Designing a minibinder against an archaeal NifU-type protein

The surface this binder covers is formed by the target's N-terminal helix, two further helical stretches and neighbouring cysteine-bearing loops. The target is the NIF system FeS cluster assembly NifU N-terminal domain-containing protein of a Micrarchaeota archaeon, or possibly one domain of it. All structures and binding changes here are predicted by computation, not observed.

Target sequence: MSEHNEENRYKKFIELFRNPKNRRKMDNPSAVNEGRNTCGDTIQVYLKIKNGKIIDASYEGAFCAFSNASASQVTEFVKGMEVGEVIAIDRPKLFELVGDDLSDNPHRLRCILFPLNTIKDACRKYQEGKAEQDFKKDLSDIPCHCSTENAEMGIE

Starting binder, 91 residues: GRSLKVKKAKEFNSDDEDSPIENLLEVTAIYTDDGKEYEVDSLIFFDKKENQLSAINLDGPPHISIDIPIPEGYEFKDADEAIKEVEEGFN

Structure prediction before any mutation:
């Protein structure tokens, strides 16, 4: 049973390698992020976000079968989710998407975490950018006598 | 120089004649580049649609992707032959 399940998982990985879900550039994305690890692997993730929800997700880059399967499955899964919900995706959910608990294989675990972490970082940057814009907007009526080392926030 | 040497393999024997792939192997190989060794897990399989022997790495760099066209009508005797073809195609 488990060896048959392992074979089926690898057949799925090969299918996703040949016909990946969501491996494409995106026109006019709401968020873009590049992940780069210490071994030179890269991934680019693209998110389209409307009203705080992810309405489309895609990726590009070169990586192993585990990373590709993770990227394909995670970009599909996050469609329809709130940005904050994506940040909260935990390892049990990721293992469910990839089809195995990889806690005992640090190398493979890093491969499946890499796309998820890149997508989470894109979501965090999107939230931070929006919060920063809201903060600068709120401060636009403050007299110009306010000055900080972070003057790029529009405070005088 | 670089090289790839398979040190063990796990063979899968599917009954599914409709599967687009056959002769699936999970291999552990030693990849060597300028004296640095890396242990790499890979899948080796025959792609029936493209009529080619392929290898893709399962995890981590370095990235290994090999497609070796196979003459029409050629049949591998066993997993060891497929492994040798991948090793030679890599070098």

Every swap is made in the binder. Each trial modifies the incumbent, the best design so far, and is compared with it.

Trial 1. Binder L43, on a strand, packs against target Y10 and I14, while loop residue S65 grazes target F17. Briefly: L43->N with S65->K, and predicted binding? Result: Impairs it greatly, leaving no reliable pose. A polar amide probably suits leucine's hydrophobic site poorly, though the lysine could also be responsible.

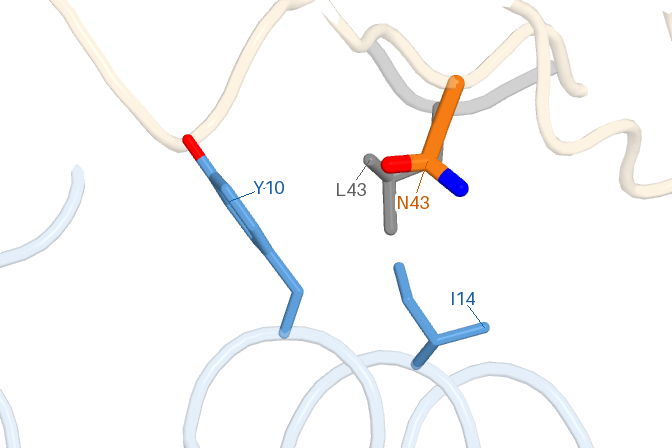
L43->N beside target Y10 and I14, with the old side chain gray, the new one orange and target residues blue. Dashes in these pictures mark polar contacts in a single prediction; some don't hold up in repeat predictions, and the text doesn't count them.

Trial 2. Strand residues K10 and D41 of the binder form salt bridges with target E6 and R108 respectively, and K10 also touches target E3. Claim: the K10->E, D41->Y variant binds better than the incumbent. Agree or disagree? Result: Disagree; predicted binding is far worse, and placement becomes uncertain. Neither replacement can keep its salt bridge, and glutamate would face acidic neighbours, so either swap may be costly.

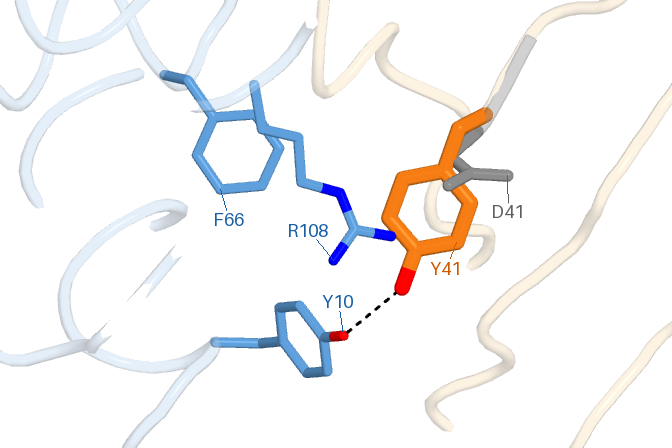
D41->Y with target Y10, F66 and R108.

Trial 3. S19, in a binder loop, only brushes target K11. Good or bad for predicted binding: S19->D? Result: Neither. The aspartate packs against K11 and forms a salt bridge, and binder L24 also meets that lysine. The cost of shedding water may offset the attraction. The incumbent keeps serine.

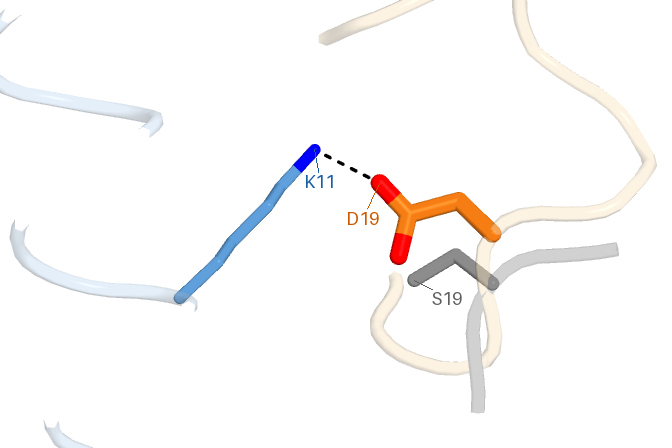
S19->D with target K11.

Trial 4. On the binder's strands, F12 lies against target E3, E6, E7 and Y10, while N57 touches target C64 and shares a backbone hydrogen bond with A65. Would F12->W plus N57->F hurt how this binder sticks? Result: Yes, it is predicted to hurt badly, and no dependable complex emerges. Both swaps add bulk, so crowding at either site is plausible.

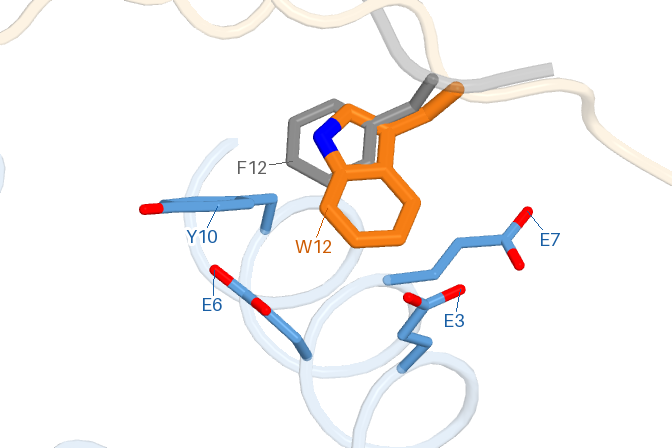
F12->W with target E3, E6, E7 and Y10.

Trial 5. Binder strand residue E26 packs and hydrogen-bonds with target Y10 and pairs with R108, but sits near the like-charged E6. Briefly: E26->Y and predicted binding? Result: No real effect, so the swap is dropped. Tyrosine packs against Y10 and R108 and hydrogen-bonds to the arginine, while binder L24 gains contact with target E7. New packing and relief from repulsion may balance the lost salt bridge.

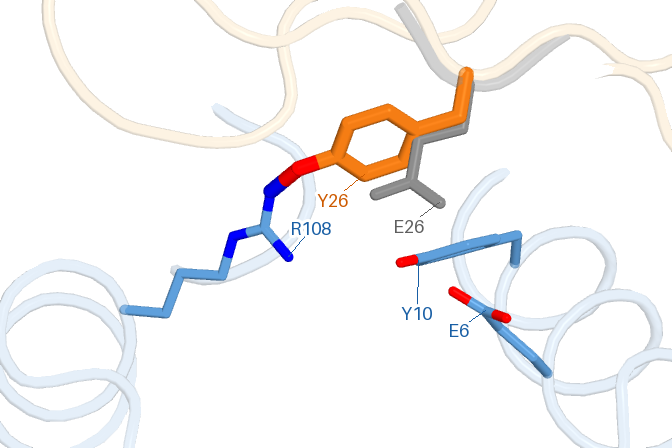
E26->Y with target E6, Y10 and R108.

Trial 6. Binder L43 rests on target Y10 and I14, and S54, on the next strand, hydrogen-bonds to target R18. Claim: L43->M with S54->Y beats the incumbent. Agree or disagree? Result: Disagree; it is predicted to bind far worse, with no settled pose. Methionine stays hydrophobic but changes shape, and tyrosine may not fit in serine's space. Their effects cannot be separated.

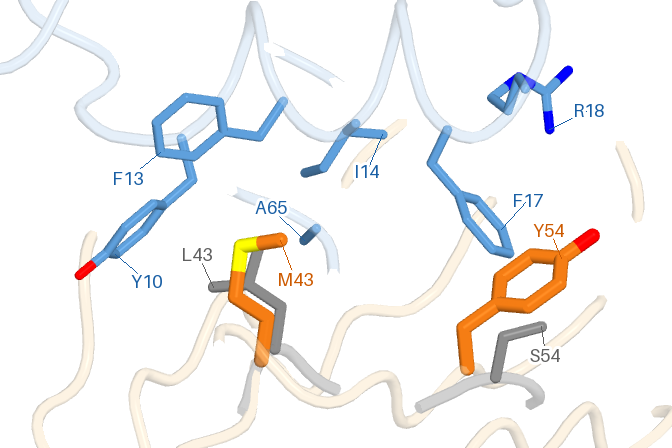
L43->M and S54->Y with target Y10, F13, I14, F17, R18 and A65.

Trial 7. Binder loop residue L24 lightly touches target E7, Y10, K11 and I14. Good or bad for predicted binding: L24->K? Result: Very bad; the binder cannot be reliably placed. Lysine would bring positive charge near K11 and a hydrophobic patch. Leucine may also support its own loop.

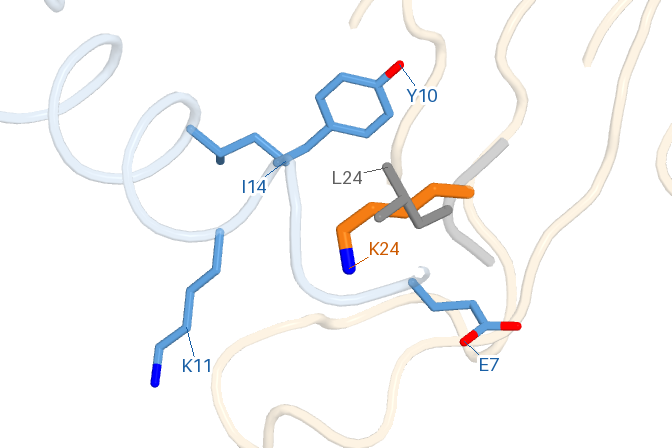
L24->K with target E7, Y10, K11 and I14.

Trial 8. L58, in a binder loop, nestles against target Y10 and F66 and makes backbone hydrogen bonds with A65 and F66. Would L58->A hurt binding? Result: Yes, the predicted harm is severe, and no trustworthy pose remains. Alanine could make the same backbone bonds, so the likely cause is lost packing against the aromatic rings.

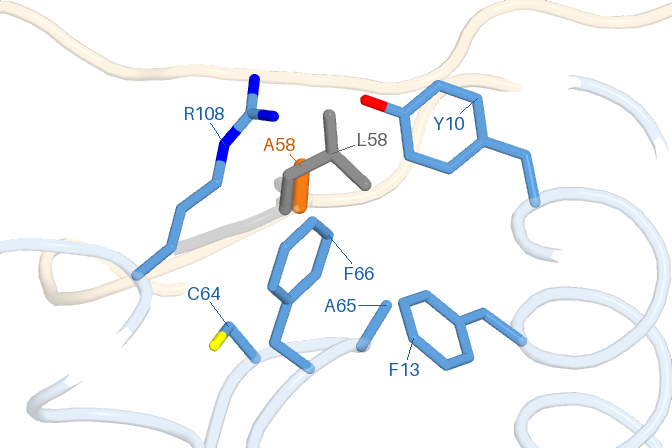
L58->A with target Y10, F13, C64, A65, F66 and R108.

Trial 9. Binder S65 scarcely reaches target F17 from its loop. Briefly: S65->Q and predicted binding? Result: Improves it, and this variant becomes the incumbent. Glutamine packs against F17, although binder F12 loses contact with target E3. The longer, uncharged side chain probably covers ring surface that serine leaves open.

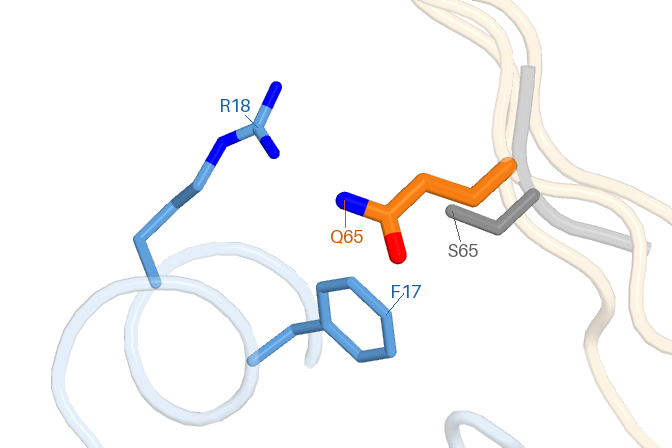
S65->Q with target F17 and R18.

Trial 10. Binder Q52, on a strand, makes only glancing contact with target R18. Claim: the Q52->Y variant outdoes the incumbent. Agree or disagree? Result: Disagree; predicted binding is far worse. Tyrosine likewise just skims R18. Elsewhere, binder K10 leaves target E3 and binder S14 loses its hydrogen bond to target K11. These small changes do not explain so large a drop.

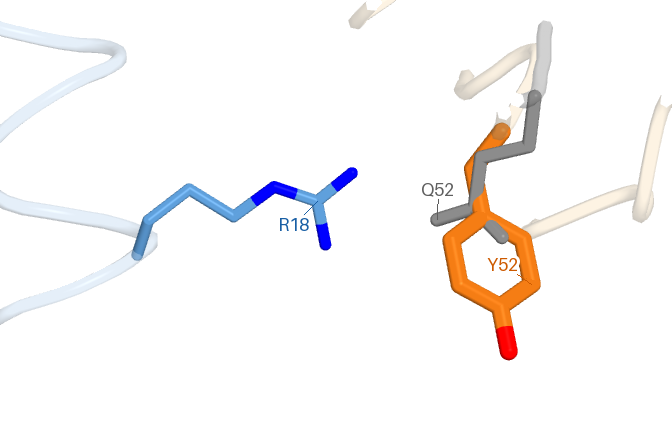
Q52->Y with target R18.

Trial 11. Binder loop residue D59 packs against target H107 and R108, with a backbone hydrogen bond to the first and a salt bridge to the second. Good or bad for predicted binding: D59->G? Result: Bad. Glycine only grazes target C64, F66, H107 and C111. Binder I21 gains contact with target K11, while binder S14 loses its bond there. Removing the charge pair and loosening the loop probably both contribute.

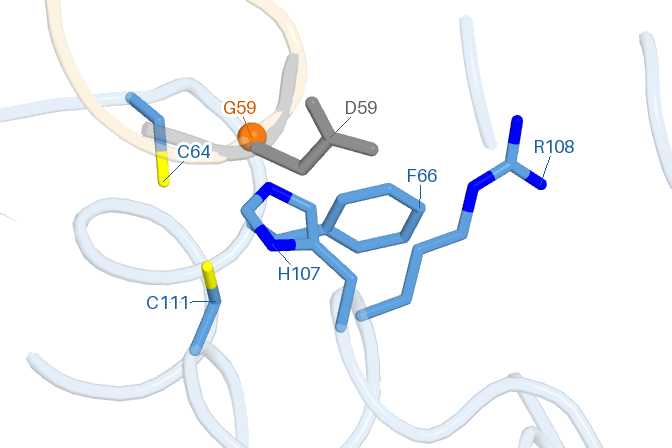
D59->G with target C64, F66, H107, R108 and C111.

Trial 12. Binder L24 sits loosely by target E7, Y10, K11 and I14, and strand residue D67 forms a salt bridge with target R18. Would L24->F plus D67->E hurt binding? Result: Yes, it is predicted to hurt greatly. Phenylalanine packs against all four neighbours, but glutamate loses the bridge and merely brushes target F17. Binder S54 also loses its bond to R18. Disruption around that arginine may outweigh the added packing, though neither swap is tested alone.

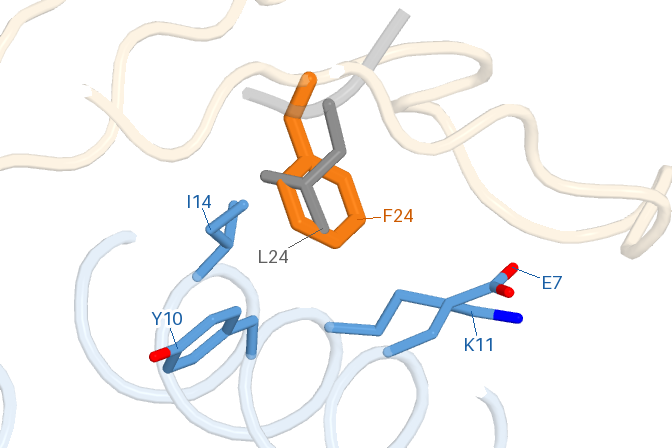
L24->F with target E7, Y10, K11 and I14.

Trial 13. Binder L58 holds target Y10, A65 and F66, and its neighbour D59 engages target H107 and R108. Briefly: L58->N with D59->G, and predicted binding? Result: Impairs it severely, with no credible pose. The glycine is already unfavorable alone, and asparagine, like alanine in trial 8, probably cannot replace leucine's hydrophobic packing.

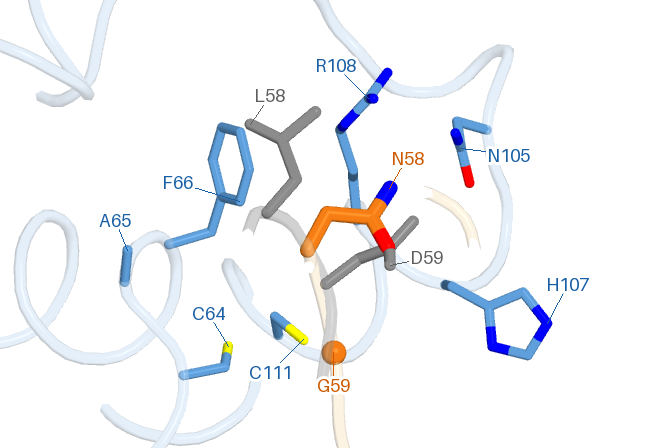
L58->N and D59->G with target C64, A65, F66, N105, H107, R108 and C111.

Trial 14. Binder E26 contacts target Y10, lying between the attraction of R108 and the repulsion of E6. Claim: E26->Q gives a better binder than the incumbent. Agree or disagree? Result: Disagree; predicted binding is about equal, so glutamate stays. Glutamine keeps the packing and hydrogen bond with Y10 and gives up both charge interactions, which may roughly cancel. Elsewhere, binder S14 and I21 gain contacts with target E7 and K11 respectively, and binder P61 leaves target G40.

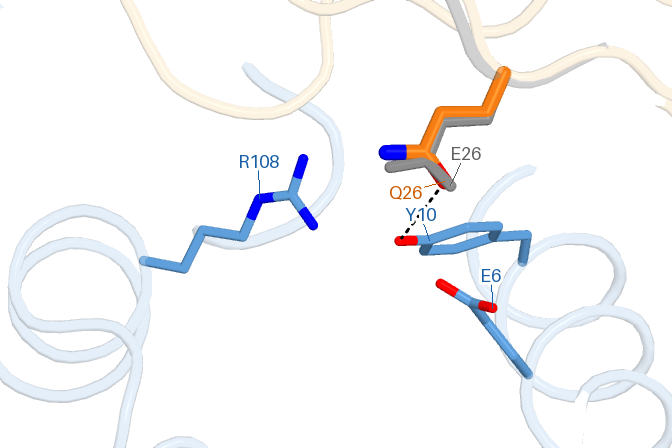
E26->Q with target E6, Y10 and R108.

Trial 15. Binder Q65 lies against target F17, and D67 pairs with target R18. Good or bad for predicted binding: Q65->H with D67->M? Result: Very bad, and the pose becomes unreliable. Methionine cannot form the salt bridge that is also lost in trial 12, but a poorly fitting histidine could matter too.

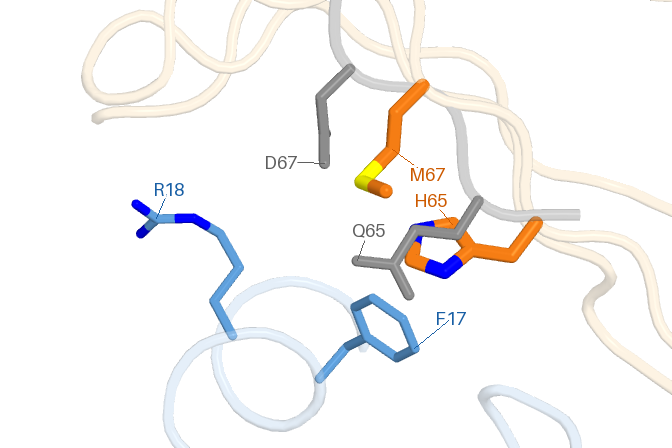
Q65->H and D67->M with target F17 and R18.

Trial 16. Binder N57, at a strand's end, touches target C64 and makes a backbone hydrogen bond with A65. Would N57->P hurt binding? Result: No, it is predicted to help, and it joins Q65 in the incumbent. Proline keeps both contacts and adds packing against target F17. Its compact, nonpolar ring and stiffer backbone may explain the gain, even though binder L58 loses its backbone bonds to target A65 and F66 and binder D59 stops packing against R108.

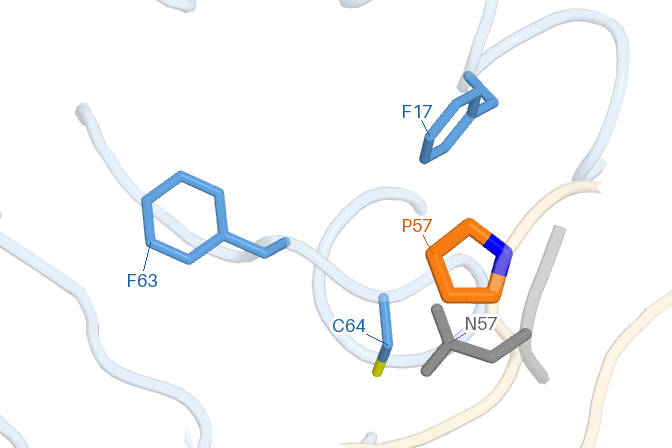
N57->P with target F17, F63 and C64.

Trial 17. Binder S19 hardly touches target K11, and E88, on the binder's helix, has no lasting target contact. Briefly: S19->D with E88->K, and predicted binding? Result: Improves it, and both swaps are kept. Aspartate packs and forms a salt bridge with K11, while K88 makes no persistent contact. Binder L24 meets K11 and L58 regains its backbone bonds, though binder S14 loses one to target E7. Since S19->D alone makes little difference in trial 3, the gain could depend on K88 or on the swaps adopted since.

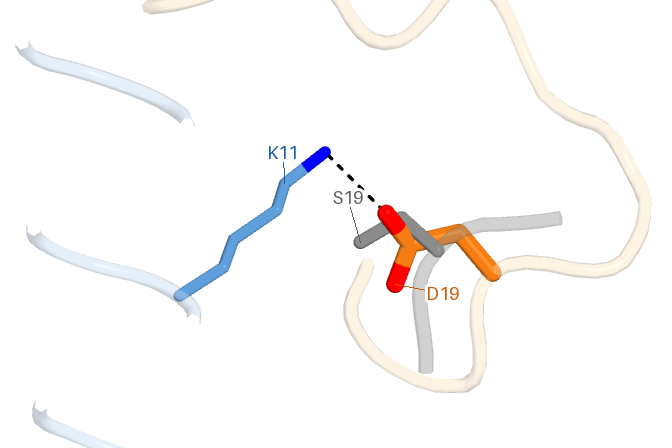
S19->D with target K11.

The best design overall carries S19->D, N57->P, S65->Q and E88->K. It is predicted to bind far better than the starting design, with a confidently modelled interface.

Final binder: GRSLKVKKAKEFNSDDEDDPIENLLEVTAIYTDDGKEYEVDSLIFFDKKENQLSAIPLDGPPHIQIDIPIPEGYEFKDADEAIKEVEKGFN

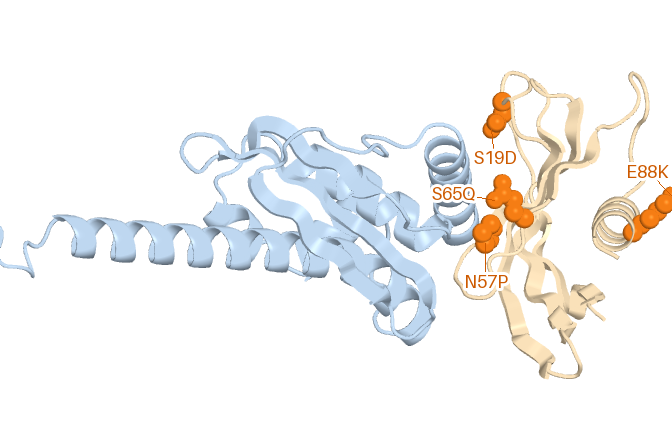
The whole final complex, with the target pale blue, the binder pale orange and side chains that differ from the start as orange spheres.

What does this target want from a binder? The predictions favor a hydrophobic centre, with binder F12, L43 and L58 around target Y10, and L58 also meeting target F66. Leucine 58 has direct support from a single swap, while the case for F12 and L43 rests on contacts and paired swaps. Target F17 favors added cover from a compact proline at binder position 57 and an uncharged glutamine at 65.

Around that centre, the predictions favor complementary charges: binder K10 for target E6, binder D41 and D59 for target R108, and binder D47 and D67 for target R18. Binder D19 pairs with target K11, though its own benefit is unproven. Position 26 tolerates glutamate, glutamine or tyrosine.

The single swaps to avoid are lysine at binder position 24, tyrosine at 52, alanine at 58 and glycine at 59. Paired swaps also urge caution about adding bulk at 12, 54 or 57 and replacing aspartate 67, even with glutamate.